Our target was a DUF2584 family protein from Cyanophyceae, the cyanobacteria.

Target sequence: MGMPCQVNSILKLKTAKGYPAVLELGSRHEVNKHGYRIFPIDVPLCLVNEHWQAHADVVIDKLTWQQQTTSLQFRIVRVYETPFMMQ

The site combined a loop with parts of neighbouring strands, and the binder facing it was an antibody Fv.

Starting heavy and light chains: VH: EVQLVESGGGLVQPGGSLRLSCAASGFTLSVTLIHWVRQAPGKGLEWVASINLLIGATSYADSVKGRFTISADTSKNTAYLQMNSLRAEDTAVYYCARLVASPNYNSLMIAYWGQGTLVTVSS VL: DIQMTQSPSSLSASVGDRVTITCRASQSISNNVAWYQQKPGKAPKLLIYSASTLQSGVPSRFSGSRSGTDFTLTISSLQPEDFATYYCQQLDSSGRVATFGQGTKVEIK

Predicted complex (target, then binder):
């Protein structure tokens, strides 16, 4: 029997809760999300905020599950010159 | 190369207004955080204001709140400090500075500074 | 409001001396503490960030440390070019609010 997990194809972070304060190419960030979530490792993901605005691509380097929490370590790999809205 | 160039300083009478500019090059202002820091002659550094254009947030020191407004024009890659109701104690060199995140996790620092622009408030 | 109380306000030292400058935060704060060097007529130069991480291009004689609310800048062997004023500076976790210590002038003995 597997763990209950959510699969995600983007990284959505709230401004007040883990969204990077500034976007700097190569900067590293660690955040926690509630629940056991599945994210692709070592591939670019679109980073979006709570308003579904995309400003950057990230790559998740490490994913850890413990105590109903998903811990993510990621880095900024691309910063867009023109942000766009996701649907 | 990252550069910040302040302009707009000068002599102004008490109660007057002045707008400082911080022209940025070598990085995109819209995804970064800019600080204004001032230094009165012979005194220490004093933080004044900041703007985070990524989230649309501004912050001000109590000494300038209600009188100064920080803003930016991303099409010109330039930040501004509008200073109203100026007082003698606002006399200082005004620096703009860029906050960066480092490759270390969740690490923030103010790493890049302009050369400053002098504001003199005198009757 | 966070206060950063820097000591001493000035010191005299000779080339080769070990110099220690301390900042105390008025309450528990994040590790977003930096140290700056400033020479007359120049903008501040970042030396240390994250309390203890040396900025690229800064000589290894500079180091930073933290013990609780006490932050320390150490120059292990003072050089002629190190006579300057030094500031500690904290940032809140958002990076939007900064507080500077009042500065420490390091003068030649």
């Amino acid at each position: 029997m597997g763990m209950p997990c959510q699969v995600n194809s983007i990284l959505k972070l709230k401004t007040a809760k883990g969204y990077p304060a500034v976007l700097e190419l190569g900067s590293r960030h660690e955040v926690n999300k509630h629940g056991y979530r599945i994210f692709p490792i070592d591939v670019p993901l679109c980073l979006v905020n709570e308003h579904w605005q995309a400003h950057a691509d990230v790559v998740i380097d490490k994913l850890t599950w413990q105590q109903q929490t998903t811990s993510l370590q990621f880095r900024i790999v691309r910063v867009y010159e023109t942000p766009f809205m996701m649907q | 190369e990252v550069q910040l160039v302040e302009s707009g300083g000068g002599l102004v009478q008490p109660g007057g207004s002045l707008r400082l500019s911080c022209a940025a090059s070598g990085f995109t202002l819209s995804v970064t955080l800019i600080h204004w820091v001032r230094q009165a002659p012979g005194k220490g550094l004093e933080w004044v204001a900041s703007i985070n254009l990524l989230i649309g947030a501004t912050s001000y020191a109590d000494s300038v709140k209600g009188r100064f407004t920080i803003s930016a024009d991303t099409s010109k890659n330039t930040a501004y400090l509008q200073m109203n109701s100026l007082r003698a104690e606002d006399t200082a060199v005004y620096y703009c500075a860029r906050l960066v995140a480092s490759p270390n996790y969740n690490s923030l620092m103010i790493a890049y500074w302009g050369q400053g622009t002098l504001v003199t408030v005198s009757s | 409001d966070i206060q950063m109380t820097q000591s001493p306000s000035s010191l005299s030292a000779s080339v080769g001396d070990r110099v220690t400058i301390t900042c105390r935060a008025s309450q528990s704060i994040s590790n977003n503490v930096a140290w700056y060097q400033q020479k007359p007529g120049k903008a501040p130069k970042l030396l240390i960030y994250s309390a203890s991480t040396l900025q690229s291009g800064v000589p290894s004689r500079f180091s930073g440390s933290r013990s609780g609310t006490d932050f320390t800048l150490t120059i292990s062997s003072l050089q002629p070019e190190d006579f300057a004023t030094y500031y500690c500076q904290q940032l809140d976790s958002s990076g939007r609010v900064a507080t500077f210590g009042q500065g420490t002038k390091v003068e030649i003995k």

Numbering runs sequentially along each chain, without an antibody scheme. Every statement about binding here came from a prediction, and the structures too were computed, not measured.

At the start, the heavy chain carried the interface. Its CDR-H1 and CDR-H2 loops met the target around Ala21 and Leu23, while CDR-H3 reached target Glu24 and the strand from Arg28 to Glu30. Each variant was made from the best design so far, the baseline, and compared with it.

We begin with heavy Ile55Thr + Leu99Val + Tyr105Arg, which greatly reduced predicted binding. Heavy Ile55 had rested on target Thr15, heavy Leu99 on target Val22, and heavy Tyr105 on target Arg28, His29 and Gln73. The variant could not be placed reliably, and no single mutation could be blamed. The baseline stayed.

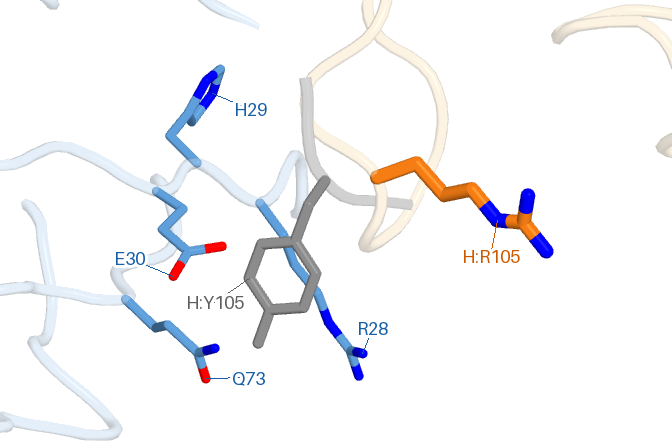
Heavy Tyr105Arg is overlaid on the earlier pose, with the old side chain gray, the new one orange, and target Arg28, His29, Glu30 and Gln73 blue. Dashes in these pictures mark polar contacts in a single prediction; the text follows the consensus of the predictions, so the two can differ.

Heavy Leu54Tyr was predicted to diminish binding and was dropped. This CDR-H2 leucine had nestled among target Tyr19, Leu23 and His55. The tyrosine gave no dependable model, but its larger, rigid ring may have fitted that space poorly.

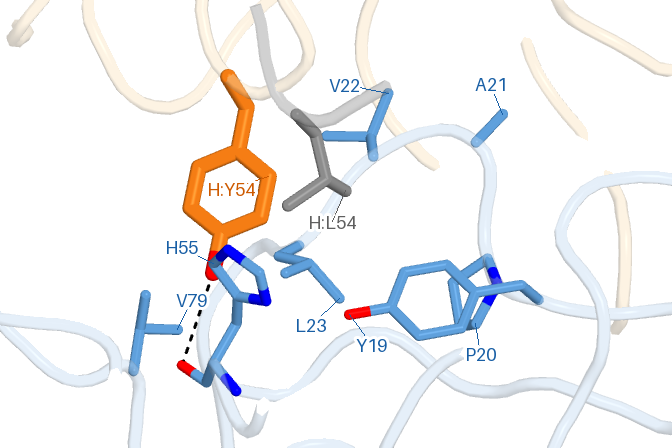
Heavy Leu54Tyr appears with target residues including Tyr19, Leu23 and His55.

For heavy Tyr105Gly, the predicted effect was strongly negative. The CDR-H3 tyrosine had lain against target Arg28, His29 and Gln73 and hydrogen-bonded to that glutamine. Glycine removes the side chain and loosens the backbone, and either could explain why no convincing complex emerged. Tyrosine stayed.

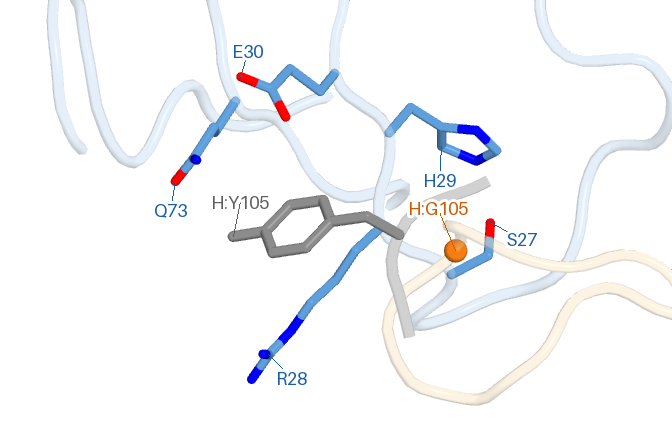
Heavy Tyr105Gly is overlaid on the earlier pose near target Arg28, His29 and Gln73.

Next door, heavy Asn106Ser sharply reduced predicted binding and was discarded. The asparagine had paired backbone to backbone with target Arg28 and hydrogen-bonded to the backbone of target Glu30. The new arrangement was uncertain, though serine may have been too short to keep the latter bond.

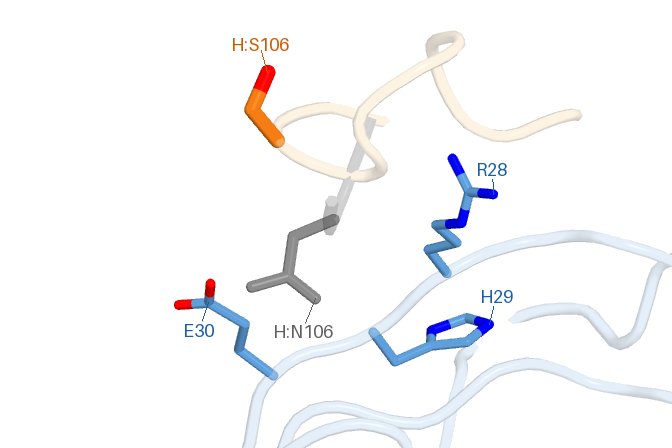
Heavy Asn106Ser is shown beside target Arg28, His29 and Glu30.

With light Ser94Phe, predicted binding was essentially unchanged, so serine remained. This CDR-L3 residue had only grazed target Ala21, and phenylalanine merely brushed target Thr15, Ala16 and Ala21. The position seemed too peripheral for extra bulk to matter.

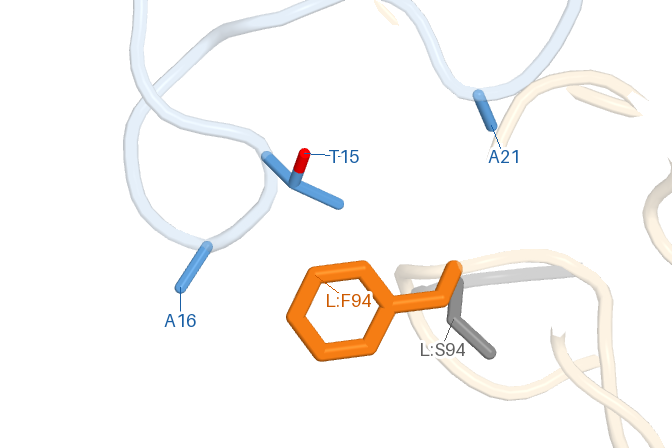
Light Ser94Phe appears with target Thr15, Ala16 and Ala21.

Heavy Tyr105Met improved predicted binding and became the baseline. Methionine gave up the hydrogen bond to target Gln73, yet kept the packing against target Arg28, His29 and Gln73 and extended it to Glu30. A flexible, nonpolar side chain probably followed this surface more closely than the ring had.

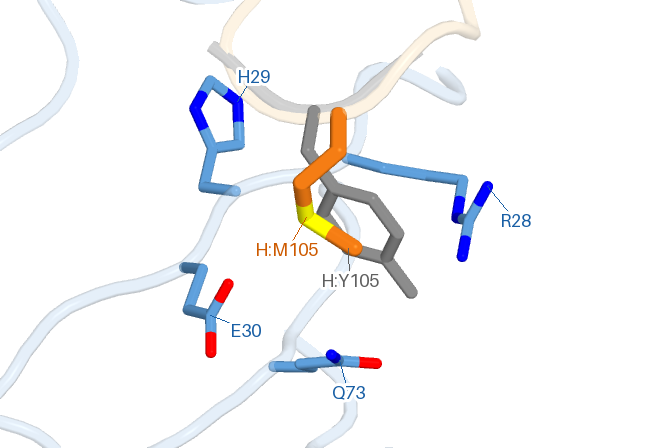
Heavy Tyr105Met is drawn with target Arg28, His29, Glu30 and Gln73.

Heavy Leu54Phe was predicted to diminish binding severely and was set aside. In this baseline, leucine contacted target Tyr19, Val22, Leu23 and His55, whereas phenylalanine yielded no trustworthy placement. Together with the tyrosine result, that pointed to ring size or shape as the difficulty.

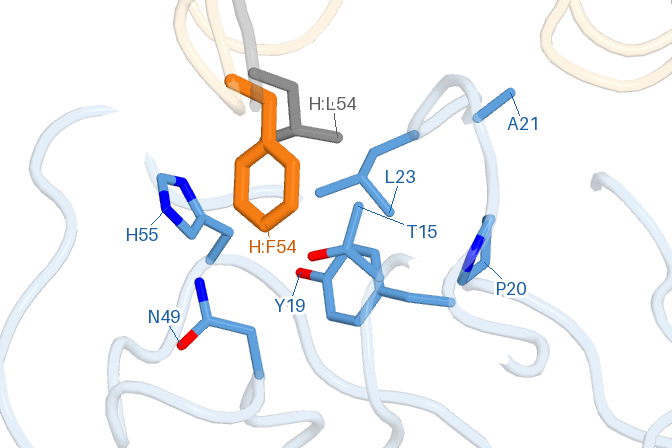
Heavy Leu54Phe appears among target residues including Tyr19, Leu23 and His55.

In CDR-H3, heavy Leu99Phe had a strongly negative predicted effect, and leucine was retained. It had leaned on target Val22. A ring may have crowded that contact or disturbed the loop, but the complex was too uncertain to tell.

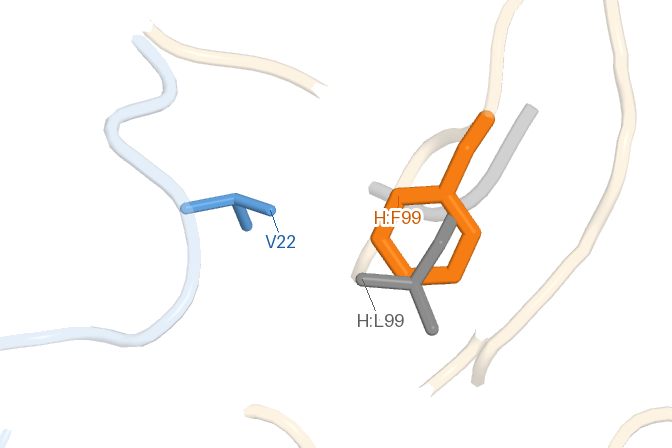
Heavy Leu99Phe is shown with target Val22.

Heavy Asn52Ile reduced predicted binding and was not kept. The CDR-H2 asparagine had hydrogen-bonded to the backbone of target Ala21. Isoleucine, with no polar group on its side chain, only skimmed that residue, and heavy Leu108 lost its packing there too.

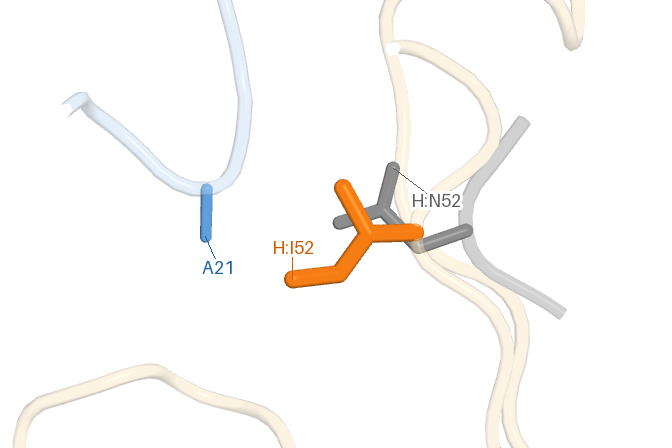
Heavy Asn52Ile is drawn beside target Ala21.

Heavy Asn52Gln was predicted to boost binding and joined the baseline. Glutamine preserved the hydrogen bond to the target Ala21 backbone, suggesting that an amide suited this spot. Its extra reach may have eased the geometry, although the contacts alone did not explain the gain.

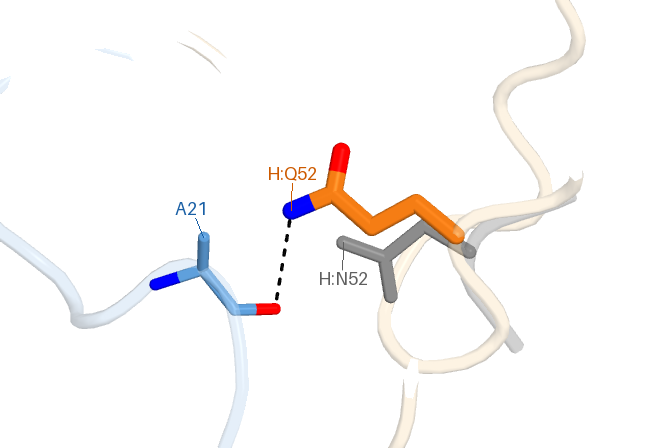
Heavy Asn52Gln is drawn beside target Ala21.

With heavy Ala101Leu, predicted binding was greatly reduced, and the baseline held. The small CDR-H3 alanine had made only glancing contact with target Val22, Glu24, Ser27 and His29. Leucine left the binding mode unresolved; perhaps its greasy bulk suited these largely polar surroundings badly.

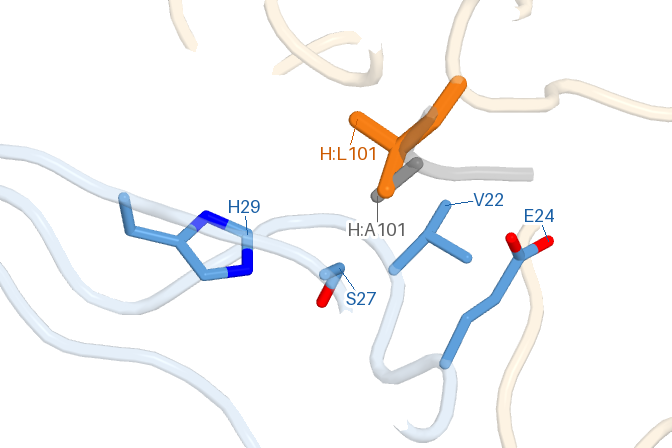
Heavy Ala101Leu appears with target Val22, Glu24, Ser27 and His29.

For heavy Ser30Arg, the predicted effect was positive, and the mutation was carried forward. The CDR-H1 serine had made no lasting contact. Arginine hydrogen-bonded to target His55 and the backbone of target Tyr80 and Glu81, and lay against target His55 and Pro83. Its length apparently brought hydrogen-bond donors to a patch that serine could not reach.

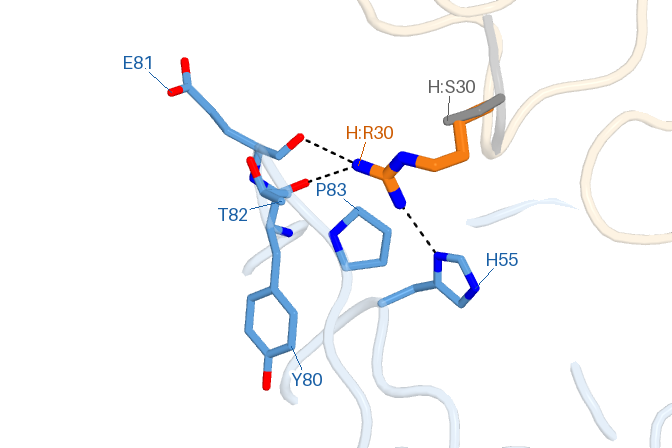
Heavy Ser30Arg is shown with target His55 and Tyr80 through Pro83.

Heavy Thr28Arg + Ile55Trp + Ala101Asn improved predicted binding, and all three entered the baseline. Heavy Arg28 formed a salt bridge with target Glu81, where threonine had had no steady partner. Heavy Trp55 kept isoleucine's contact with target Thr15 and spread onto target Tyr19, Asn49 and His55. Heavy Asn101 replaced alanine's faint contacts with hydrogen bonds to target Glu24 and the Val22 backbone, plus packing against target Ser27. Since asparagine is close to leucine in size, polarity plausibly distinguished them here.

Elsewhere, heavy Leu108 gained packing against target Ala21, while heavy Leu54 lost target Val22. Heavy Arg30 lost its packing against target His55 and its bond to the target Glu81 backbone. The net gain could not be assigned to any one mutation.

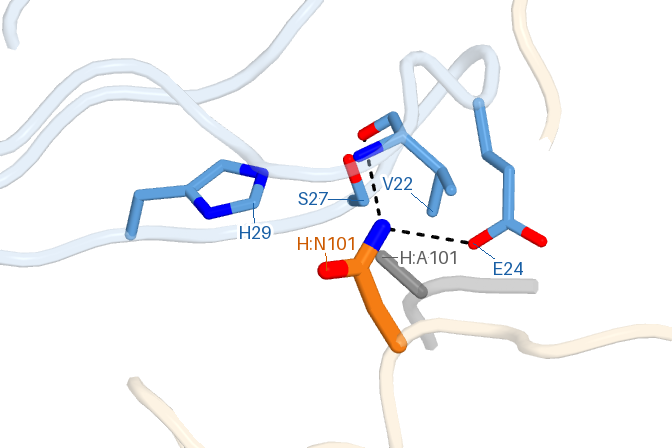
Heavy Ala101Asn appears with target Val22, Glu24, Ser27 and His29.

Heavy Leu108Gln was predicted to diminish binding and was dropped. The CDR-H3 leucine had covered target Ala21, but glutamine found no stable contact, and heavy Trp55 lost its packing against target Asn49. The alanine's methyl group probably favored a nonpolar neighbour.

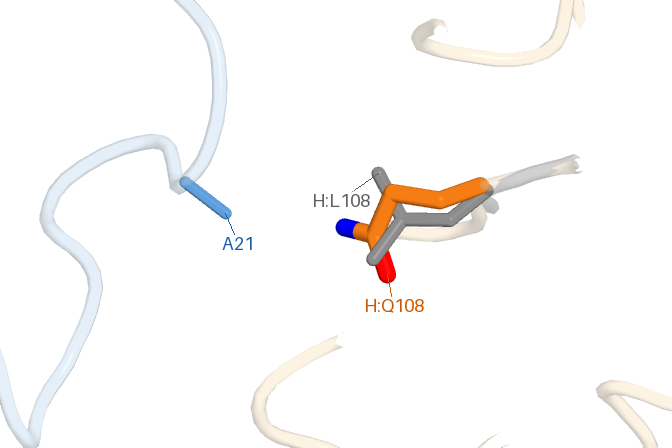
Heavy Leu108Gln is shown beside target Ala21.

Heavy Arg30Gln + heavy Arg98Ser + light Ser94Thr greatly reduced predicted binding, leaving the baseline in place. Heavy Gln30 lost arginine's hydrogen bonds and only brushed target His55, Glu81 and Pro83. Heavy Ser98, in CDR-H3, lost the salt bridge to target Glu24, while light Thr94 grazed target Ala21 as serine had. Removing the arginines was the likely cost, and new packing of heavy Leu99 against target Val22 did not offset it.

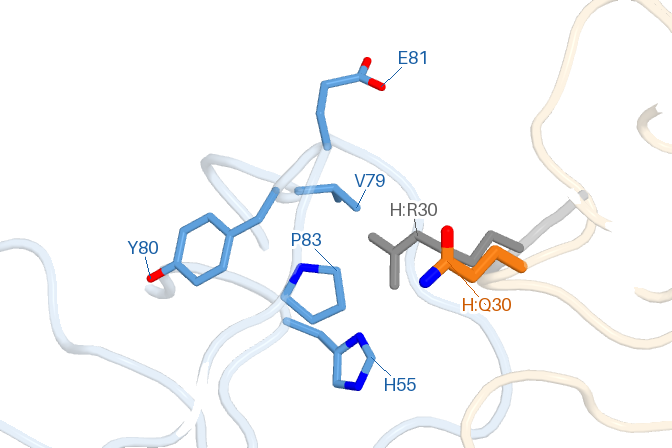
Heavy Arg30Gln appears with target residues including His55, Glu81 and Pro83.

On its own, heavy Arg98Ser had a negative predicted effect and was not adopted. Again the salt bridge to target Glu24 vanished, and heavy Leu99 settled against target Val22. This supported a role for the charge pair, and suggested that the triple variant's larger loss also involved its other mutations, most plausibly heavy Arg30Gln.

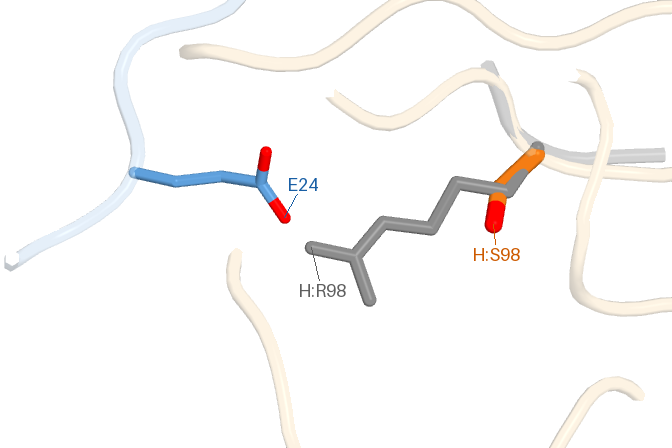
Heavy Arg98Ser is drawn with target Glu24.

Heavy Val31Asp + Leu54Phe + Leu99Ile was predicted to diminish binding sharply, and none was kept. In CDR-H1, heavy Asp31 retained valine's backbone pairing and packing with target Leu23 but lost target Val79. Heavy Phe54 added target Ala21 to the existing Leu23 and His55 contacts, and heavy Ile99 firmed up a faint contact with target Val22. Heavy Arg30 traded its bond to target His55 for one to the target Glu81 backbone. A charge on a hydrophobic patch may have been costly, and the phenylalanine had already fared badly alone, but their shares could not be separated.

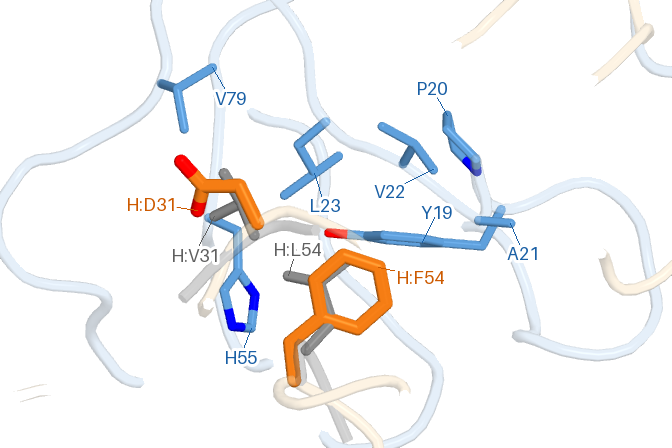
Heavy Val31Asp + Leu54Phe is shown with target residues including Ala21, Leu23, His55 and Val79.

For heavy Arg30Lys + Leu99Ile + Val100Tyr, the predicted effect was strongly negative, and the baseline stood. Heavy Lys30 bonded to the target Glu81 backbone but lost arginine's contacts with target His55, Tyr80 and Pro83. Heavy Ile99 again pressed against target Val22, heavy Tyr100 rested on target Glu24 as valine had, and heavy Val31 lost target Val79. Positive charge alone may not have replaced arginine's broad guanidinium group, though that mutation was not isolated.

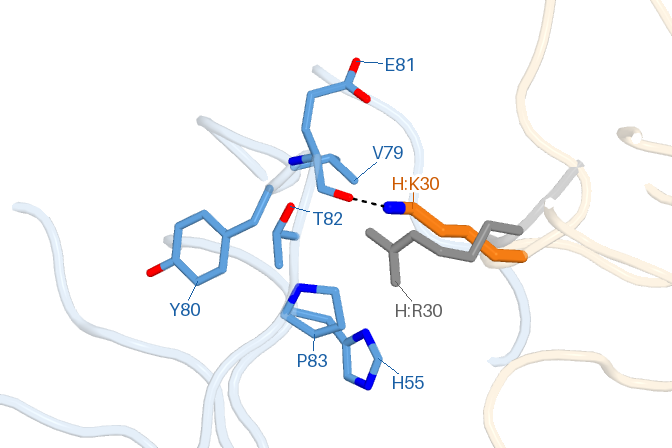
Heavy Arg30Lys appears with target His55 and Val79 through Pro83.

The best design overall therefore carried heavy Thr28Arg + Ser30Arg + Asn52Gln + Ile55Trp + Ala101Asn + Tyr105Met, with the light chain unaltered. Its predicted binding was greatly improved over the start, and its interface was modelled with confidence.

Final heavy and light chains: VH: EVQLVESGGGLVQPGGSLRLSCAASGFRLRVTLIHWVRQAPGKGLEWVASIQLLWGATSYADSVKGRFTISADTSKNTAYLQMNSLRAEDTAVYYCARLVNSPNMNSLMIAYWGQGTLVTVSS VL: DIQMTQSPSSLSASVGDRVTITCRASQSISNNVAWYQQKPGKAPKLLIYSASTLQSGVPSRFSGSRSGTDFTLTISSLQPEDFATYYCQQLDSSGRVATFGQGTKVEIK

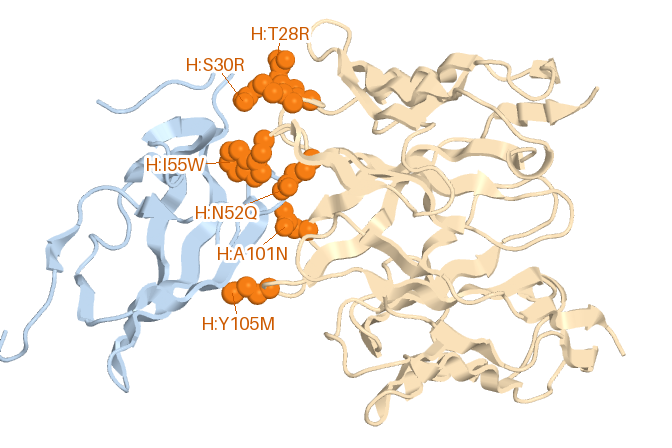
The whole final complex is shown with the target pale blue, the binder pale orange, and side chains that differ from the start as orange spheres.

So what did this target want from a binder? The predictions favored heavy-chain hydrogen bonds to its exposed backbone, from amides at heavy 52, 101 and 106, arginine at heavy 30, and the main chain of heavy Val31. They also favored arginines opposite its acids, with heavy 98 facing target Glu24 and heavy 28 facing target Glu81. Around these, they preferred well-fitted nonpolar packing from heavy Val31, Leu54, Trp55, Met105 and Leu108. The support for heavy Arg28, Trp55 and Asn101 came only as a group.

The predictions argued against aromatic rings at heavy 54 and 99, branched hydrophobic side chains at heavy 52 and 101, glutamine at heavy 108, and trimming heavy 98, 105 or 106 to a small residue. Less certainly, they disfavored an acid at heavy 31 and replacing heavy Arg30 with glutamine or lysine.